# Mutating a nanobody against a DUF4406 protein

The target is a DUF4406 domain-containing protein from Megasphaera.

Target sequence: MKKKRLFYVSHPYGGNPENEKAVQDIIDEMSGRKLRPNSFIFMPFGDDSKFVSPIHILGSLYDAIPYIDGLDLCLSLLRRCDGIILCGDWQHSRGCMAEYGYAKASGIPVFFFPREA

Starting nanobody, numbered sequentially along the chain: QVQLVETGGGLVQTGGSLRLSCKASGRTLIILTAGWFRQAPGKERDFVAKISWSGGRTTYADSVKGRFTISRDNASNMVYLLMNNLKPEDTAVYYCAALILLRNSGGDYSLGIYWGQGTQVTVSS

Predicted starting complex, target first:
Amino acid sequence: MKKKRLFYVSHPYGGNPENEKAVQDIIDEMSGRKLRPNSFIFMPFGDDSKFVSPIHILGSLYDAIPYIDGLDLCLSLLRRCDGIILCGDWQHSRGCMAEYGYAKASGIPVFFFPREA
Amino acid sequence: QVQLVETGGGLVQTGGSLRLSCKASGRTLIILTAGWFRQAPGKERDFVAKISWSGGRTTYADSVKGRFTISRDNASNMVYLLMNNLKPEDTAVYYCAALILLRNSGGDYSLGIYWGQGTQVTVSS
């Protein structure tokens, strides 16, 4: 059987519903669940690829635990992923920068997602 | 630098066929998702077809389903559009576009969207 790949989607969140929607749209498009006529993000890593984000881990816990504990949970998931995909305005998010640094230090492949025009 | 180049356009009679080709060239690259778009004079650019990296998933605009076939050859970095049963309304400039994976000098990867310059397809009555 082919090995299934799991990619960590790193996107600024900050508890903002608009970021949550942006991440879900990216994941749906990359998974092939949504088609956008003008987008080429459609299934870029093959049919067996799966995608997760901090929103999938934290969900209702975001405001319920200290930030550093939430980050630790997210890094634990990232450790198990085959790559990190950096999306949105990630350079100005401390969470995304921490995830980036962890991936670089751990040898996890890093992919920079194109921004929409 | 990365460049997409379309070939295979031309003049064809109604009911005829054409096969468009798109080659990605430049530095070492991998074409991920790829597709074809078209633009008729005075109109906005329309989606025609796209294909996943593996080739296992394809999507077509309703207006071309059953007549057009997108395919790819990853070994040669080529993407194709076979157009059968062409109609005058298919007349347009056809553009190849792709999400392309590049390896950066630091060992990371960049994903970028690239467009070709287009090839004219004219279907006469």

All structures and outcomes here are computed predictions, not experimental measurements.

## Round 1

Problem: G112, in the binder's CDR3, has no stable contact with the target. What does G112L do?

Solution: The modelled interface improves, and this design becomes the baseline. Leucine lies against target R115 and A117, probably adding packing that glycine cannot supply. Binder L111 shifts its backbone hydrogen bond from target F112 to R115, and binder S52 and S54 gain hydrogen bonds to target D47.

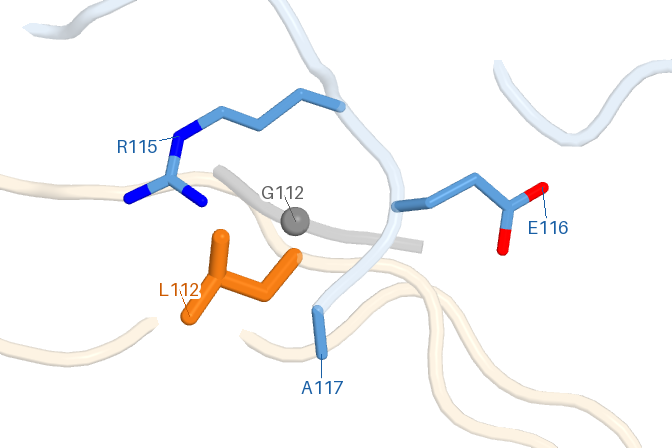
G112L near target R115, E116 and A117, with the old side chain gray, the new one orange and target residues blue. The close-ups each come from a single predicted structure, whose polar contacts are dashed; the description keeps to bonds found in a majority of the models.

## Round 2

Problem: CDR3 residue I113 packs against target F40, R115 and E116, with backbone hydrogen bonds to R115 and A117. How does I113R fare?

Solution: The predicted effect is about neutral, so the baseline stays. Arginine keeps target F40, reaches P114 and forms a salt bridge with E116. Losing the backbone bonds to R115 and A117 may offset these gains.

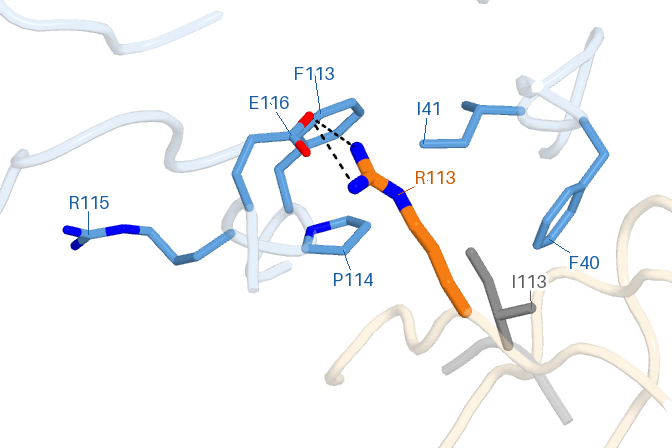
I113R with target F40, P114, R115 and E116.

## Round 3

Problem: T33 in CDR1 touches target F40 and hydrogen-bonds to the backbone of F42. What follows from T33I?

Solution: The mutant is a better predicted binder and is carried forward. Isoleucine rests on target F42 and P44, suggesting that nonpolar packing is worth more here than the hydrogen bond. Elsewhere, binder D108 gains a hydrogen bond to target Y100, while binder S52 and S54 lose theirs to target D47.

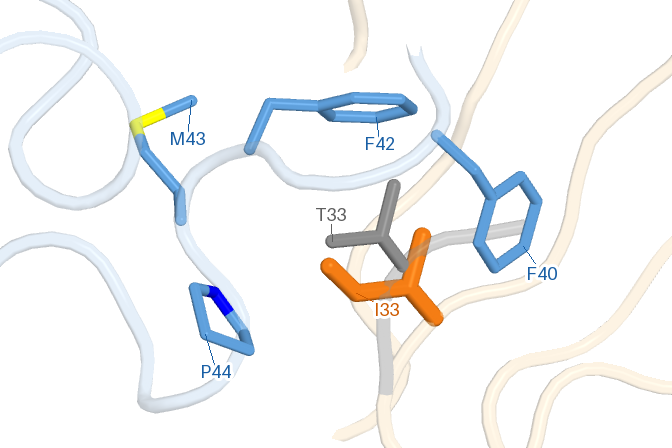
T33I with target F40, F42 and P44.

## Round 4

Problem: In CDR3, L101 contacts target F111, N104 grazes target F112, and I113 holds target F40 and R115 to A117. What does L101W+N104G+I113V do?

Solution: The predicted effect is strongly negative, and the baseline stands. No reliable bound structure emerges, so contacts cannot explain the result or single out a mutation.

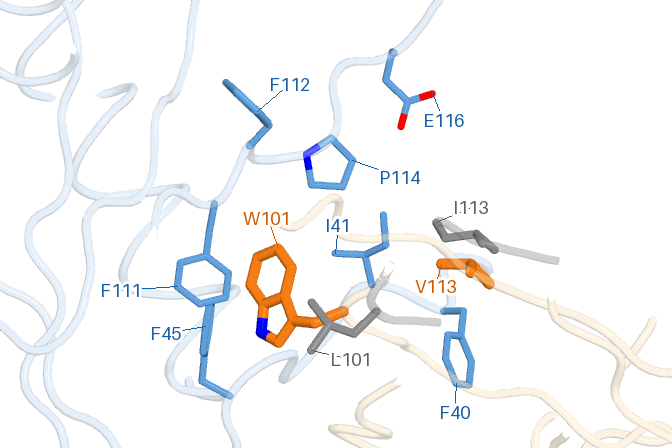
L101W and I113V with target F40, F111 and E116.

## Round 5

Problem: CDR3 residue Y109 touches target F111 and pairs with the backbone of V110 and F112. Binder L111 touches target F45 and P114 and bonds to the R115 backbone, while binder N104 grazes target F112. What about N104D+Y109F+L111V?

Solution: This is a far poorer predicted binder and is dropped. All three positions keep their contacts, though binder I113 loses target F40. That loss may contribute, but hardly explains so large a decline.

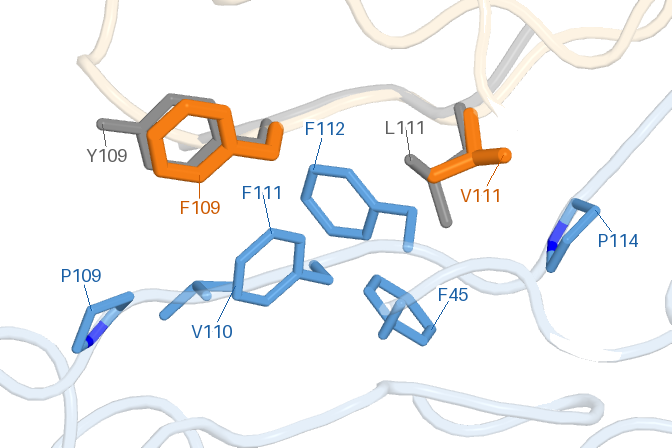
Y109F and L111V with target F45, F111 and P114.

## Round 6

Problem: In CDR3, L99 sits against target F40 and P114, L111 against target F45 and P114, and I113 against target F40, R115 and E116. How does L99N+L111I+I113V compare?

Solution: The modelled interface deteriorates sharply, leaving the baseline in place. Binder N99 only brushes the target and V113 loses target F40, while binder I111 trades target F45 for P44 and F111. Poorer nonpolar cover of F40 is a plausible cause, though no mutation is isolated.

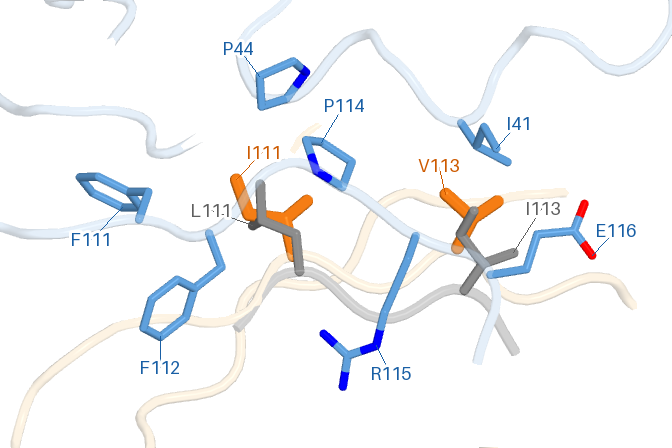
L111I and I113V with target P44, F111, P114 and R115.

## Round 7

Problem: CDR3 residues L111, L112 and I113 run along target P114 to A117 and also reach F40 and F45. What happens with L111A+L112D+I113L?

Solution: A much poorer predicted binder results and is set aside. It cannot be placed reliably on the target, so the loss of nonpolar bulk is only a possible explanation.

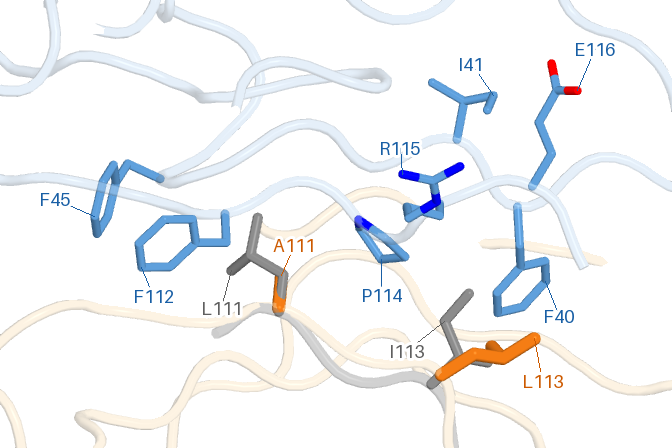
L111A and I113L with target F40, F45, P114 and R115.

## Round 8

Problem: The backbone of CDR3 residue G106 hydrogen-bonds to target K104, in a helix. What does G106S do?

Solution: Predicted binding is essentially unchanged, and the baseline keeps glycine. Serine makes the same backbone bond, and its side chain apparently adds little.

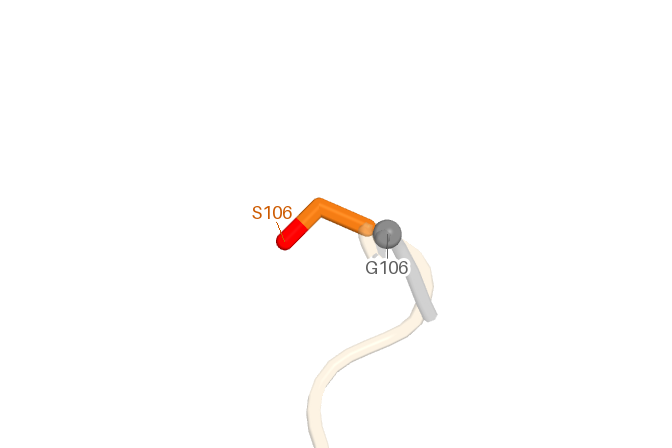
G106S, with no target residue near enough to draw.

## Round 9

Problem: Binder I113 packs against target F40, R115 and E116 and pairs with the target backbone. How does I113Y fare?

Solution: The predicted effect is strongly negative, so isoleucine stays. The complex is too uncertain to assign contacts. Since flexible arginine is tolerated here, the rigid aromatic ring may be what fits badly.

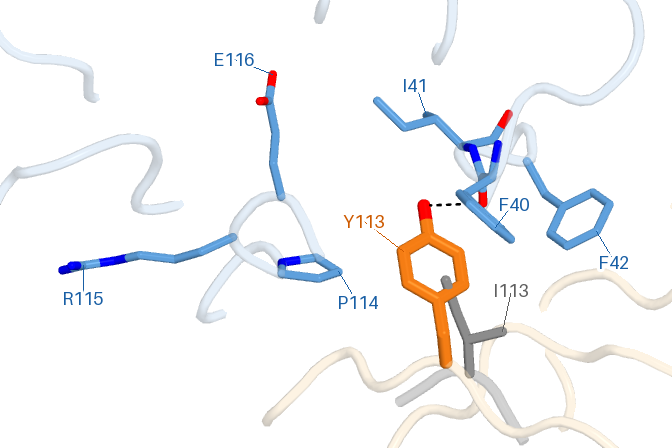
I113Y with target F40, P114, R115 and E116.

## Round 10

Problem: CDR3 residue D108 forms a salt bridge with target K104, hydrogen-bonds to Y100 and packs against K104, V110 and F112. What follows from D108V?

Solution: The modelled interface deteriorates, and aspartate is retained. Valine preserves the packing, and its neighbours gain contacts with target P109 and V110. Both polar links vanish, however, which suggests that the carboxylate matters.

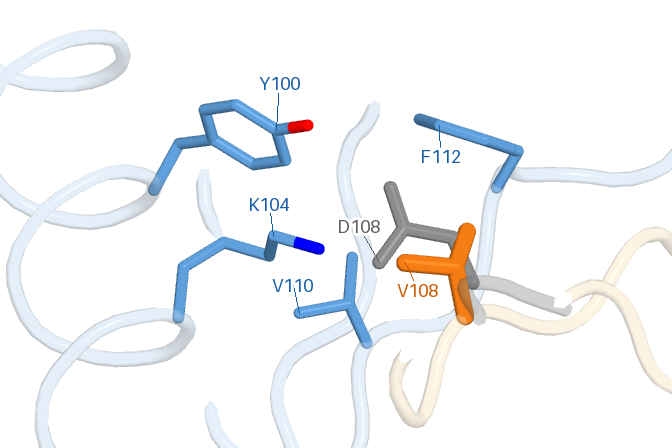
D108V with target Y100, K104, V110 and F112.

## Round 11

Problem: S52 in CDR2 has no stable contact in the baseline. In CDR3, L101 touches target F111 and S110 skims target F112 and R115. What does S52N+L101M+S110D do?

Solution: The predicted effect is positive, and all three mutations enter the baseline. N52 hydrogen-bonds to the backbone of target M43, M101 keeps target F111, and D110 forms a salt bridge with target R115. Binder I33 loses target F42. The new polar links probably help, but individual contributions cannot be separated.

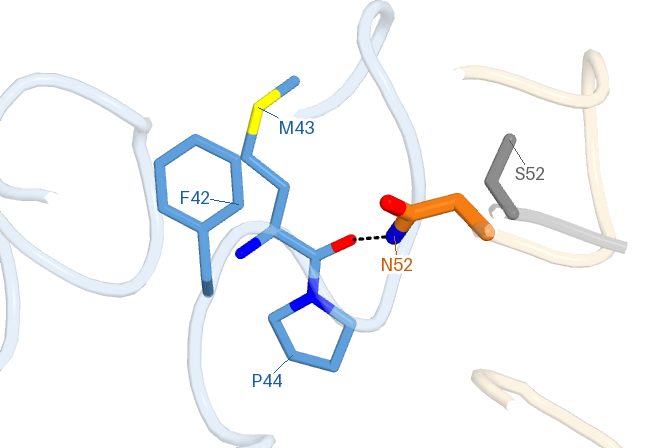
S52N with target F42, M43 and P44.

## Round 12

Problem: L32 in CDR1 makes only glancing contact with target P44. How does L32Y compare?

Solution: It is a poorer predicted binder and is not kept. Tyrosine gains packing against target F45, so the contacts do not account for the decline.

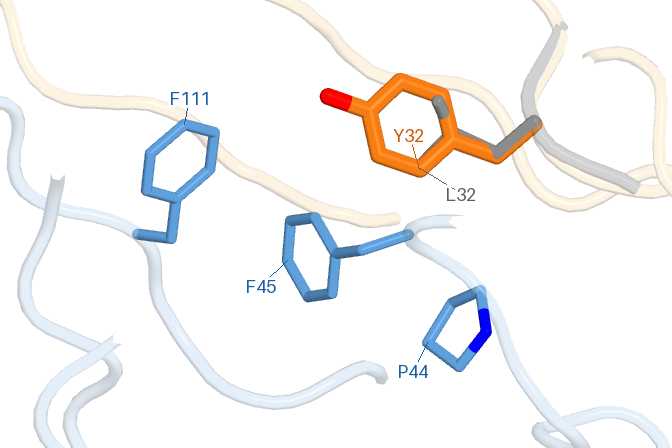
L32Y with target P44, F45 and F111.

## Round 13

Problem: In CDR3, G107 skims target K104, D108 bonds to target Y100 and K104, and L111 rests on target F45 and P114. What happens with G107V+D108N+L111W?

Solution: The modelled interface deteriorates greatly, and the baseline holds. Binder V107 and W111 both add contacts, but N108 keeps only target F112, and binder G106 loses its bond to target K104. Releasing that helix may outweigh the extra packing, in line with round 10, though any of the mutations could contribute.

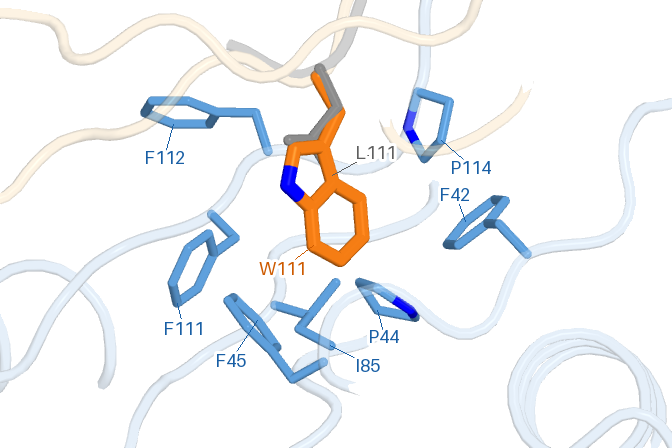
L111W with target P44, F45, I85, F111 and P114.

## Round 14

Problem: CDR3 residue S105 makes no lasting contact with the target. What does S105P do?

Solution: The modelled interface is about as good as before, so the baseline remains. Proline makes no lasting contact either, and the loop seems to tolerate its rigidity.

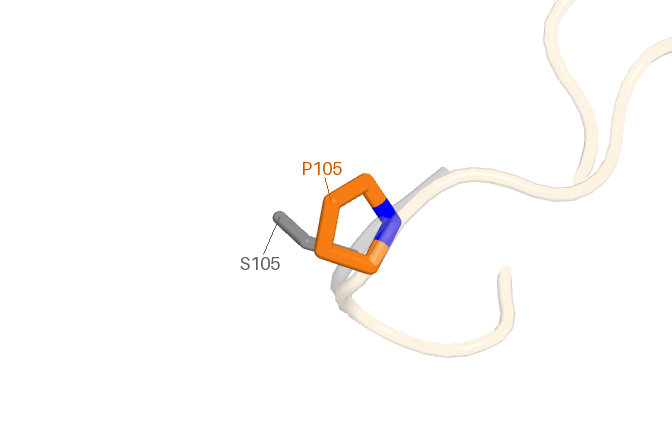
S105P, with no target residue within drawing range.

## Round 15

Problem: I33 in CDR1 now touches target F40 and P44. In CDR3, A98 grazes target F40 and D110 pairs with target R115. How does I33K+A98P+D110N fare?

Solution: The mutant is a far poorer predicted binder and is discarded. K33 shifts to target I41 and F42, P98 has no stable contact, and N110 lacks the salt bridge. Binder K50 and N52 also lose their bonds to the target backbone. Charge in a nonpolar patch, a constrained backbone and the missing ion pair could each play a part.

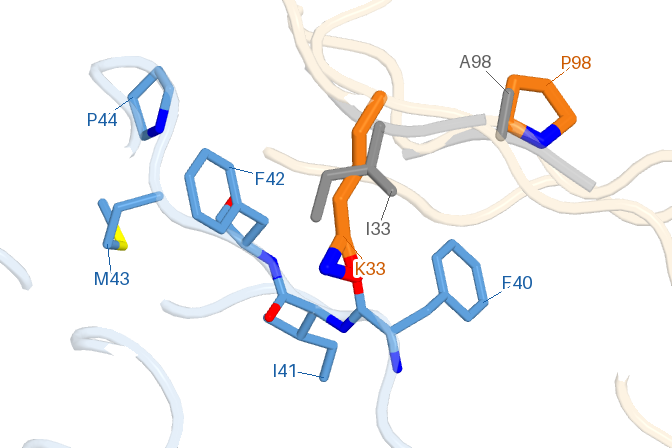
I33K and A98P with target F40, I41, F42 and P44.

## What this target wants

The best design, T33I+S52N+L101M+S110D+G112L, is a far better predicted binder than the starting nanobody.

Final sequence: QVQLVETGGGLVQTGGSLRLSCKASGRTLIILIAGWFRQAPGKERDFVAKINWSGGRTTYADSVKGRFTISRDNASNMVYLLMNNLKPEDTAVYYCAALIMLRNSGGDYDLLIYWGQGTQVTVSS

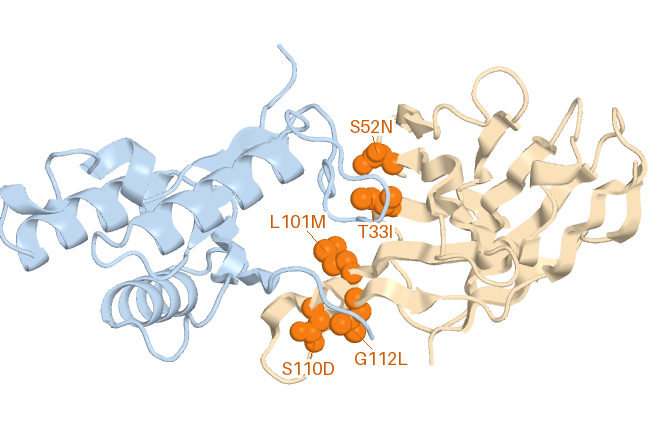
The final complex, with the target pale blue, the binder pale orange and side chains that differ from the start as orange spheres.

The predictions favor nonpolar cover of the target loop around F40 to F45, supplied by binder I33, F37, A97, L99, L111 and I113. Polar CDR2 side chains complement it: K50 and N52 bond to the loop's backbone, and R57 pairs with target D47.

They also favor a CDR3 whose residues 109, 111 and 113 pair with the target backbone between V110 and A117, with leucine at binder position 112 adding packing. Aspartate suits binder position 108, facing target Y100 and K104, and probably position 110, facing target R115.

The predictions disfavor tyrosine at binder positions 32 and 113, and valine at 108. Combinations that put polar residues at 33 or 99, or replace L111, also fare badly, although those effects are not isolated. Extra contacts alone do not ensure a better predicted binder.